Mutating a minibinder against YehT

The target was the two-component response-regulatory protein YehT from Enterobacteriaceae.

Target sequence: MRQERSKQDVSLLPENQQALKFIPCTGHSRIYLLQMKDVAFVSSRMSGVYVTSHEGKEGFTELTLRTLESRTPLLRCHRQYLVNLAHLQEIRLEDNGQAELILRNGLTVPVSRRYLKSLKEAIGL

Starting binder: EEEELEELEPLEFDLNDEASIRRFLNNPVVQRFLRKYGDQFDEEEMGLRGFARRLFYFVAMKLQDQQ

Predicted starting complex, target first:
Amino acid sequence: MRQERSKQDVSLLPENQQALKFIPCTGHSRIYLLQMKDVAFVSSRMSGVYVTSHEGKEGFTELTLRTLESRTPLLRCHRQYLVNLAHLQEIRLEDNGQAELILRNGLTVPVSRRYLKSLKEAIGL
Amino acid sequence: EEEELEELEPLEFDLNDEASIRRFLNNPVVQRFLRKYGDQFDEEEMGLRGFARRLFYFVAMKLQDQQ
């Protein structure tokens, strides 16, 4: 064992990390844990990564989109979005190979062409 | 382990309310983490709100990594 360890070496990230059951979030004044079942979607913006609950509440998270994609059941559907298919109500297919996901709370999430095939497979289309 | 994760759920607090922050800091799970990892944090440098926020993320992720 001669690994003088750099804990920051990305090439050595543990492949067996546990799936997240909660996402830590910061709202205006409150800091909280959001249960995975309550997550509707995650969006990446210039100002950071935001988690939207199925009730429509939005919070900032210090976790990255990459971390959330790798450690949660959320599905990447767009370069800037992860979605929880458990809250999906409708998919609206577009002629240009893109789509929109309509969630049970009325919010919409875009699907870009790159991700449409894997999305269709995940929902049985 | 399951019970520690469930104690994590009530860790929500108000960053604008010092009493709320101190209730979070006094949580037994948080205190165990402070005893073990506390030298990684400097409340004087970070300020109470920054310290609590940084610690919250640390505890939340560390507990889920231990499950």
């Amino acid at each position: 064992m001669r690994q003088e360890r750099s804990k920051q070496d990305v090439s050595l990230l543990p492949e067996n990390q546990q799936a997240l059951k909660f996402i830590p979030c910061t709202g205006h004044s409150r800091i909280y844990l959001l249960q995975m079942k309550d997550v509707a979607f995650v969006s990446s913006r210039m100002s950071g990564v935001y988690v939207t609950s199925h009730e429509g509440k939005e919070g900032f998270t210090e976790l990255t989109l990459r971390t959330l994609e790798s450690r949660t059941p959320l599905l990447r559907c767009h370069r800037q979005y992860l979605v929880n298919l458990a809250h999906l109500q409708e998919i609206r297919l577009e002629d240009n190979g893109q789509a929109e996901l309509i969630l049970r709370n009325g919010l919409t999430v875009p699907v870009s062409r790159r991700y449409l095939k894997s999305l269709k497979e995940a929902i049985g289309l | 382990e399951e019970e520690e994760l469930e104690e994590l759920e009530p860790l929500e607090f108000d960053l604008n309310d010092e009493a709320s922050i101190r209730r979070f800091l006094n949580n037994p799970v948080v205190q165990r983490f402070l005893r073990k990892y506390g030298d990684q944090f400097d409340e004087e440098e970070m300020g109470l709100r920054g310290f609590a926020r940084r610690l919250f993320y640390f505890v939340a992720m560390k507990l889920q990594d231990q499950q």

All structures and binding effects described here were predicted by computer, not measured.

The first candidate, Leu15→Ile in a binder loop, was expected to make no real difference. Both residues made a backbone hydrogen bond with the target's Ser29. Isoleucine added packing on the target's Ser29 and Ile31, but the binder's Asp14 and Asn16 loosened from Ser29 and its Tyr57 from Ile31, so gains and losses may have cancelled. The starting design remained the parent.

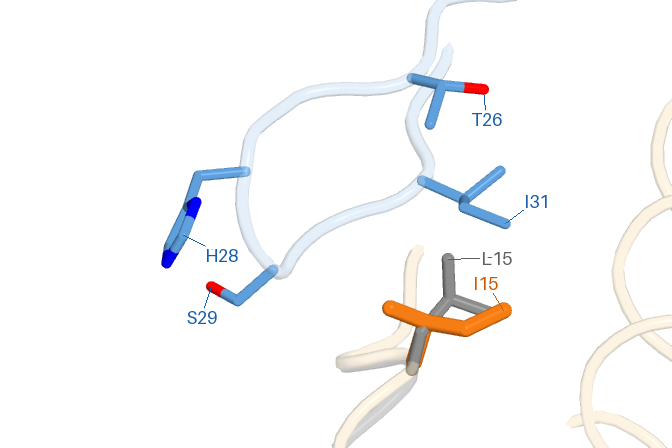
Leu15→Ile near the target's Thr26, His28, Ser29 and Ile31, with the old side chain gray, the new one orange and target residues blue. The close-ups each come from a single predicted structure, whose polar contacts are dashed; some don't hold up in repeat predictions, and the text doesn't count them.

Tyr57→Phe, in the binder's fourth helix, was also expected to be neutral and was not kept. Tyrosine had hydrogen-bonded to the backbone of the target's Pro24 and Glu62. Phenylalanine gave up those bonds but still packed on both residues and reached the target's Leu63, suggesting that the ring mattered more than the hydroxyl.

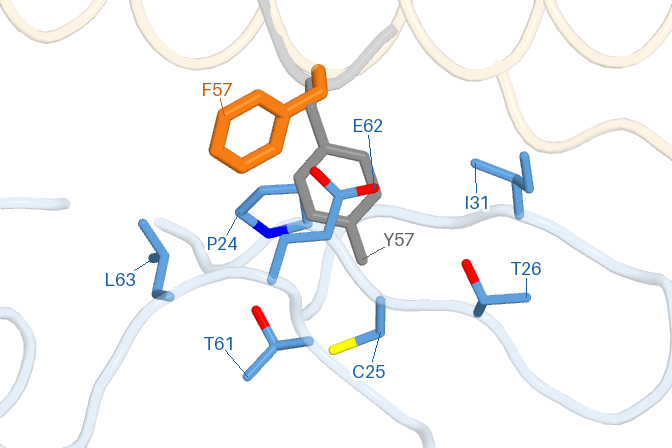
Tyr57→Phe among the target's Pro24, Cys25, Thr26, Ile31, Thr61, Glu62 and Leu63.

Glu1→Ser/Glu12→Ser/Leu15→Ile was expected to help, and became the parent. In the loop, Ser12 replaced a salt bridge to the target's Arg30 with backbone and side-chain hydrogen bonding, while still packing on the target's Tyr32. Position 1 had no lasting contact either way, and Ile15 behaved as before. Since Ile15 alone had been neutral, the serines probably contributed, but their shares could not be separated.

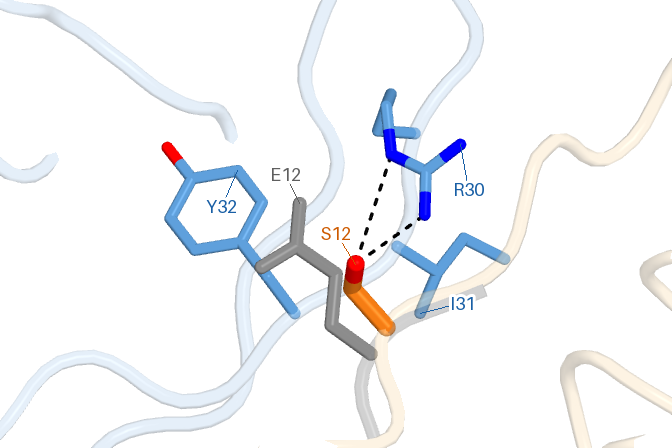
Glu12→Ser beside the target's Arg30, Ile31 and Tyr32.

Leu8→Ser/Tyr57→Leu/Asp65→Glu was expected to hurt badly and was dropped. Leu57 still packed on the target's Pro24 and Glu62, but could not hydrogen-bond to them or to Thr26 as tyrosine had. Glu65 lost the salt bridge to the target's Arg71, making a backbone bond to Gln18 instead. Ser8 lost a light touch on the target's Leu33, and its helix let go of contacts with Phe22 and Gln35. Any of the three mutations could have been responsible.

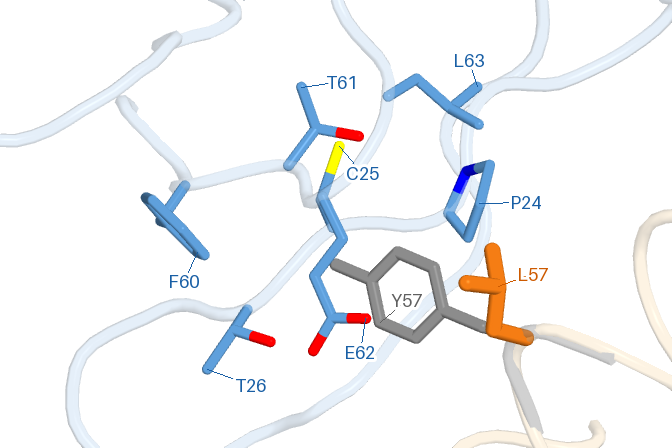
Tyr57→Leu with the target's Pro24, Cys25, Thr26, Phe60, Thr61, Glu62 and Leu63.

Leu5→Ala/Ala60→Glu/Asp65→Glu was likewise expected to hurt a great deal and was discarded. No reliable bound structure emerged, leaving only the parent's contacts to reason from. Leu5 had packed on the target's Phe22, Asp65 had paired with its Arg71, and Ala60 had sat just against its Pro24 and Leu33. A larger, charged residue at that nonpolar spot was a plausible cause, though not an isolated one.

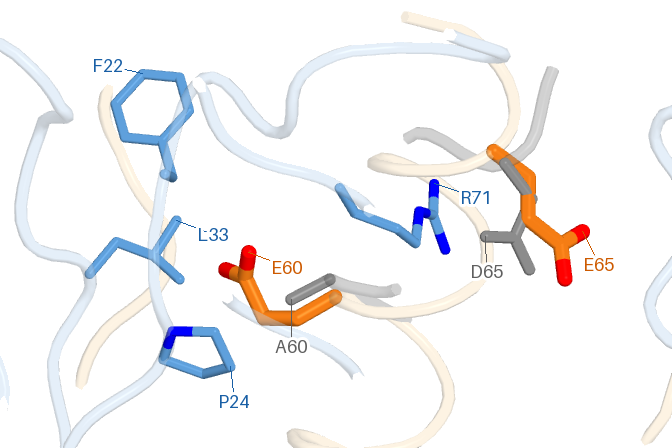
Asp65→Glu and Ala60→Glu laid onto the parent's pose, with the target's Phe22, Pro24, Leu33 and Arg71.

Ile15→Glu/Phe33→Glu/Gln40→Arg was expected to hurt, so the parent stayed. Glu15 kept isoleucine's contacts, but placed a charge against the target's hydrophobic Ile31. Positions 33 and 40, in the binder's third helix, made no persistent contact with the target. Elsewhere, the binder's Glu9 left the target's Gln35, and its Ser12 lost the backbone bond to Arg30. The charge at 15 or an indirect effect on the fold might have been to blame.

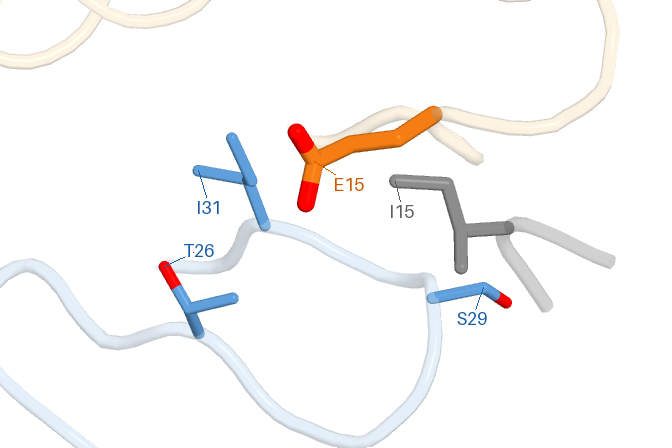
Ile15→Glu near the target's Thr26, Ser29 and Ile31.

With Ser12→Glu/Gln40→Arg, binding was expected to stay about level, and neither mutation was kept. Glu12 restored the salt bridge to the target's Arg30 and still packed on its Tyr32, while Arg40 stayed off the interface. The binder's first helix lost some contact with the target's Lys21, Phe22 and Gln35. Either residue seemed workable at 12, which argued against crediting Ser12 alone for the earlier gain.

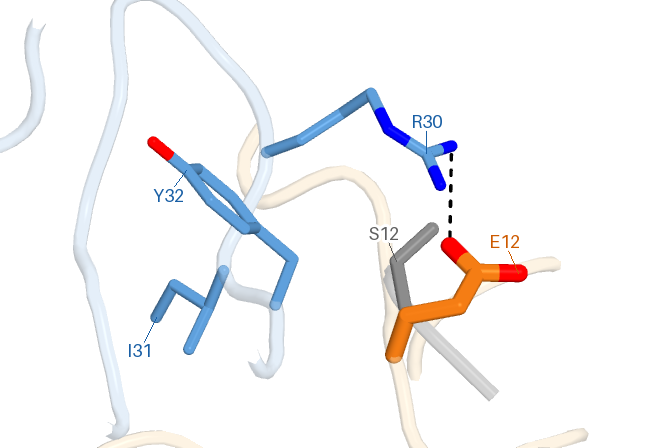
Ser12→Glu beside the target's Arg30, Ile31 and Tyr32.

Leu55→Ile was expected neither to help nor to hurt, and was left behind. Although it sat in the binder's fourth helix, neither side chain engaged the target, and the fold apparently accepted a similar hydrophobic residue.

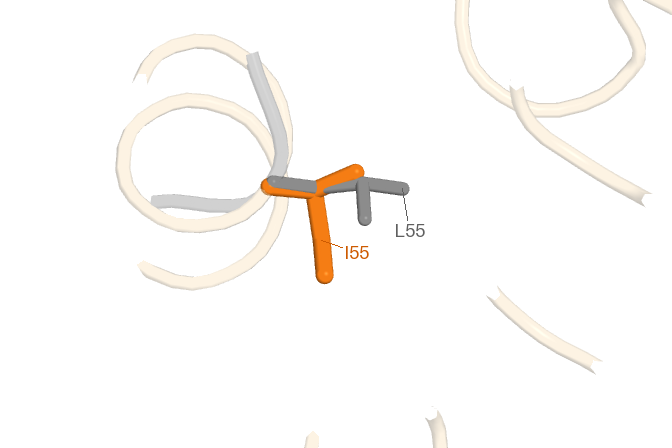
Leu55→Ile, with no target residue close enough to draw.

Little change was expected from Glu9→Leu/Phe13→Tyr/Asp14→Arg, and the parent stood. Leu9 kept packing on the target's Phe22 and Gln35 without glutamate's hydrogen bond to Gln35. Tyr13 preserved the backbone bond and packing with the target's Ile31. Asp14 had only grazed the target's Arg30, whereas Arg14 packed against it, perhaps offsetting the cost of bringing like charges together.

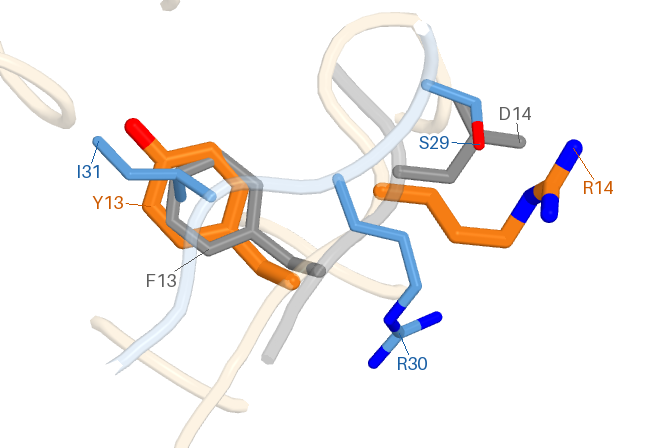
Phe13→Tyr and Asp14→Arg along the target's Ser29, Arg30 and Ile31.

Phe13→Pro/Asp14→Leu/Asn16→Tyr was expected to hurt severely and was rejected. The loop contacts did not explain it: Pro13 still bonded to and packed on the target's Ile31, Leu14 packed on its Ser29 and Arg30, and Tyr16 brushed its His28. Proline restricts the backbone and may have strained the loop. Farther away, the binder's Phe56 lost packing on the target's Pro24, and its Glu9 on Gln35.

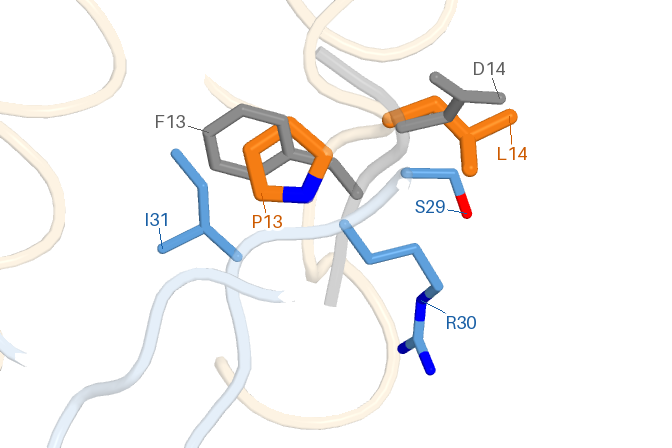
Phe13→Pro and Asp14→Leu along the target's Ser29, Arg30 and Ile31.

Glu9→Trp/Phe13→Lys was expected to hurt and was not carried forward. Trp9, in the first helix, left the target's Phe22 and Gln35 for Leu33. Lys13 kept its contacts with the target's Ile31, but put a charged side chain where a ring had been. The binder's Tyr57 also lost its bond to the target's Pro24, so either mutation may have shifted the wider fit.

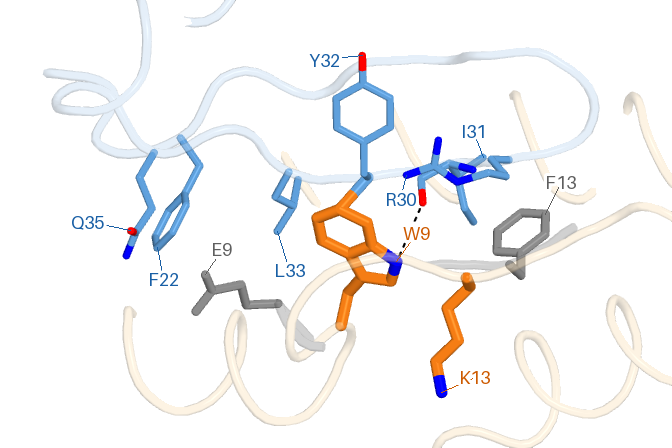
Glu9→Trp and Phe13→Lys with the target's Phe22, Arg30, Ile31, Tyr32, Leu33 and Gln35.

Arg53→Ser/Phe56→Met, both in the fourth helix, was also expected to hurt and was set aside. Ser53 lost the salt bridge to the target's Glu62 and hardly reached its Ile31. Phe56 had covered the target's Pro24, Ile31, Tyr32 and Leu33, while methionine held only Ile31 and Leu33. Both the lost charge pair and the thinner hydrophobic coverage were plausible costs.

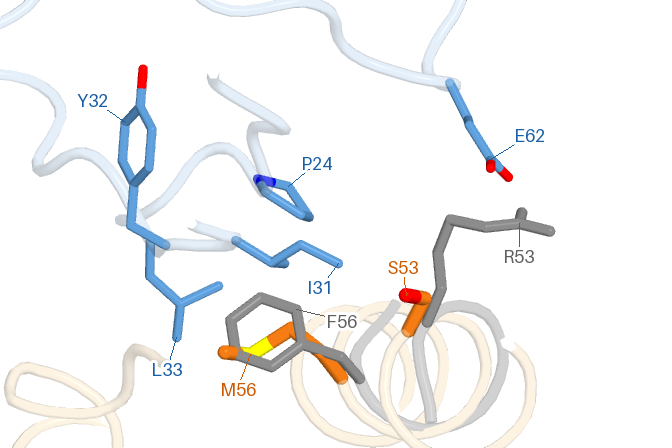
Phe56→Met and Arg53→Ser facing the target's Pro24, Ile31, Tyr32, Leu33 and Glu62.

For Glu9→Gln/Ala60→Asp, the mutations were expected to hurt heavily, and the parent was retained. Again the complex could not be modelled with confidence. Glutamine was a mild substitute beside the target's Phe22 and Gln35, at a position that had accepted leucine. Suspicion therefore fell on Asp60, since both candidates with an acid facing the target's Pro24 and Leu33 had lost a dependable pose.

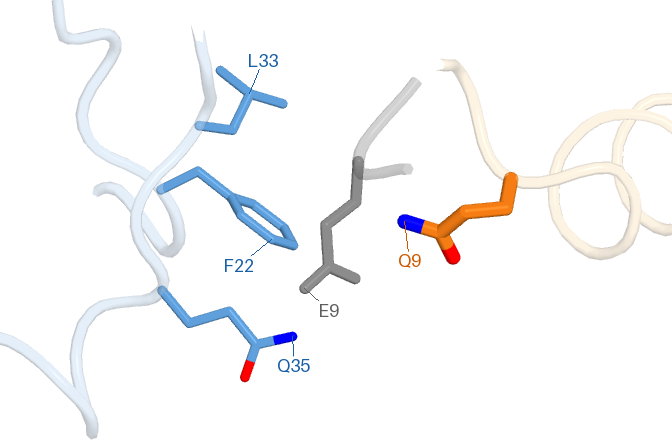
Glu9→Gln laid onto the parent's pose, with the target's Phe22, Leu33 and Gln35.

Leu63→Val in the binder's fourth helix was expected to help, and this candidate became the parent. Neither residue held a contact with the target. The first helix adjusted, with the binder's Leu5 moving from the target's Phe22 to Lys21 and its Glu2 losing a salt bridge to Lys21. These changes offered no clear explanation, though altered packing within the binder was possible.

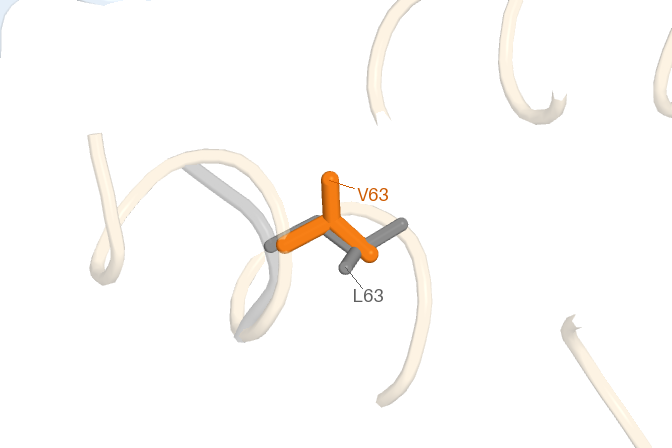
Leu63→Val, with no target residue near enough to show.

Glu9→Lys/Glu18→Pro was expected to leave binding much the same and was not adopted. Lys9 lost the hydrogen bond to the target's Gln35 but still packed on its Phe22, while position 18, in the second helix, stayed clear of the target. As with leucine, packing seemed to count for more at position 9 than charge.

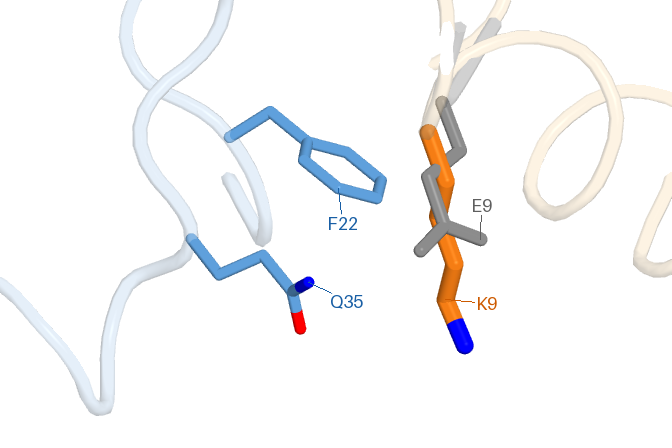
Glu9→Lys beside the target's Phe22 and Gln35.

Asp14→Glu/Phe33→His was expected to help and replaced the parent. The longer Glu14 packed on the target's Arg30 and formed a salt bridge where aspartate had only skimmed it. His33 had no regular target contact. The binder's Tyr57 also regained its bond to the target's Thr26, and its Ala60 settled on Pro24. The salt bridge was an appealing explanation, but it was never tested apart from His33.

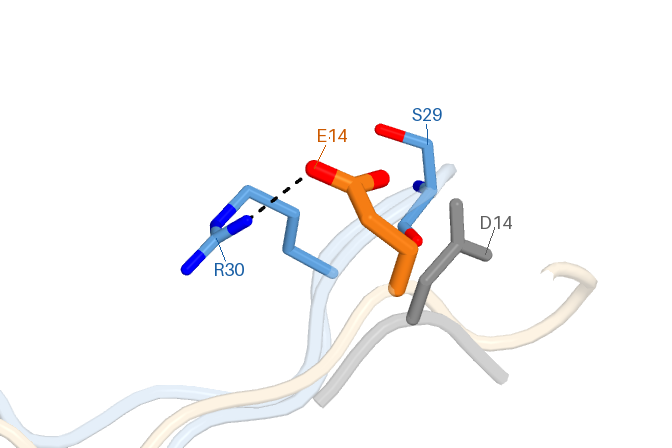
Asp14→Glu next to the target's Ser29 and Arg30.

That candidate was the best overall, carrying Glu1→Ser/Glu12→Ser/Asp14→Glu/Leu15→Ile/Phe33→His/Leu63→Val. It had a confidently modelled interface and was predicted to bind far better than the start.

Final binder: SEEELEELEPLSFEINDEASIRRFLNNPVVQRHLRKYGDQFDEEEMGLRGFARRLFYFVAMKVQDQQ

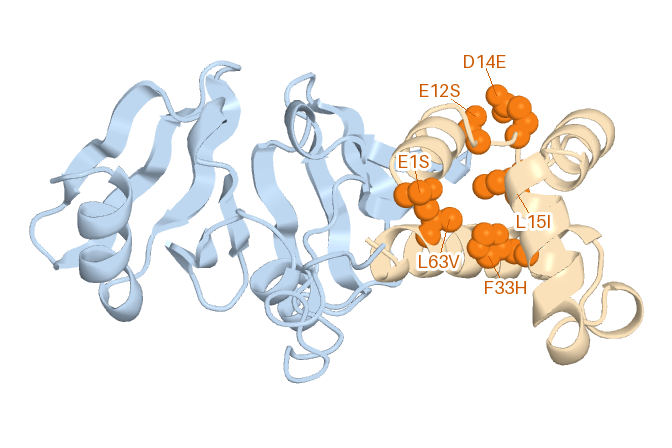
The final complex, with the target pale blue, the binder pale orange and side chains that differ from the start as orange spheres.

The predictions favored a binder loop whose backbone paired with the target's Ser29 and Ile31 through positions 15 and 13. They favored an aromatic residue at 13, leucine or isoleucine at 15, serine or glutamate at 12, and glutamate at 14 to reach the target's Arg30.

In the fourth helix, the favored designs had Phe56 and an aromatic ring at 57 over the target's Pro24, with a small, uncharged Ala60 alongside. The binder's Met61 covered the target's Leu20, Pro24 and Leu63, and its Gln64 bonded to the backbone of Lys21 and Phe22, though neither was varied. The binder's Arg53 and Asp65 paired with the target's Glu62 and Arg71, and its Leu8 and Glu9 packed on the target's Phe22. Valine was preferred to leucine at binder position 63, despite lying off the interface.

The predictions most strongly disfavored candidates with an acid at 60, glutamate at 65, leucine at 57 or proline at 13. They also went against those with tryptophan at 9, a charge at 13 or 15, or smaller residues at 53 and 56. All of these came with other mutations, so each was a suspect rather than a proven cause.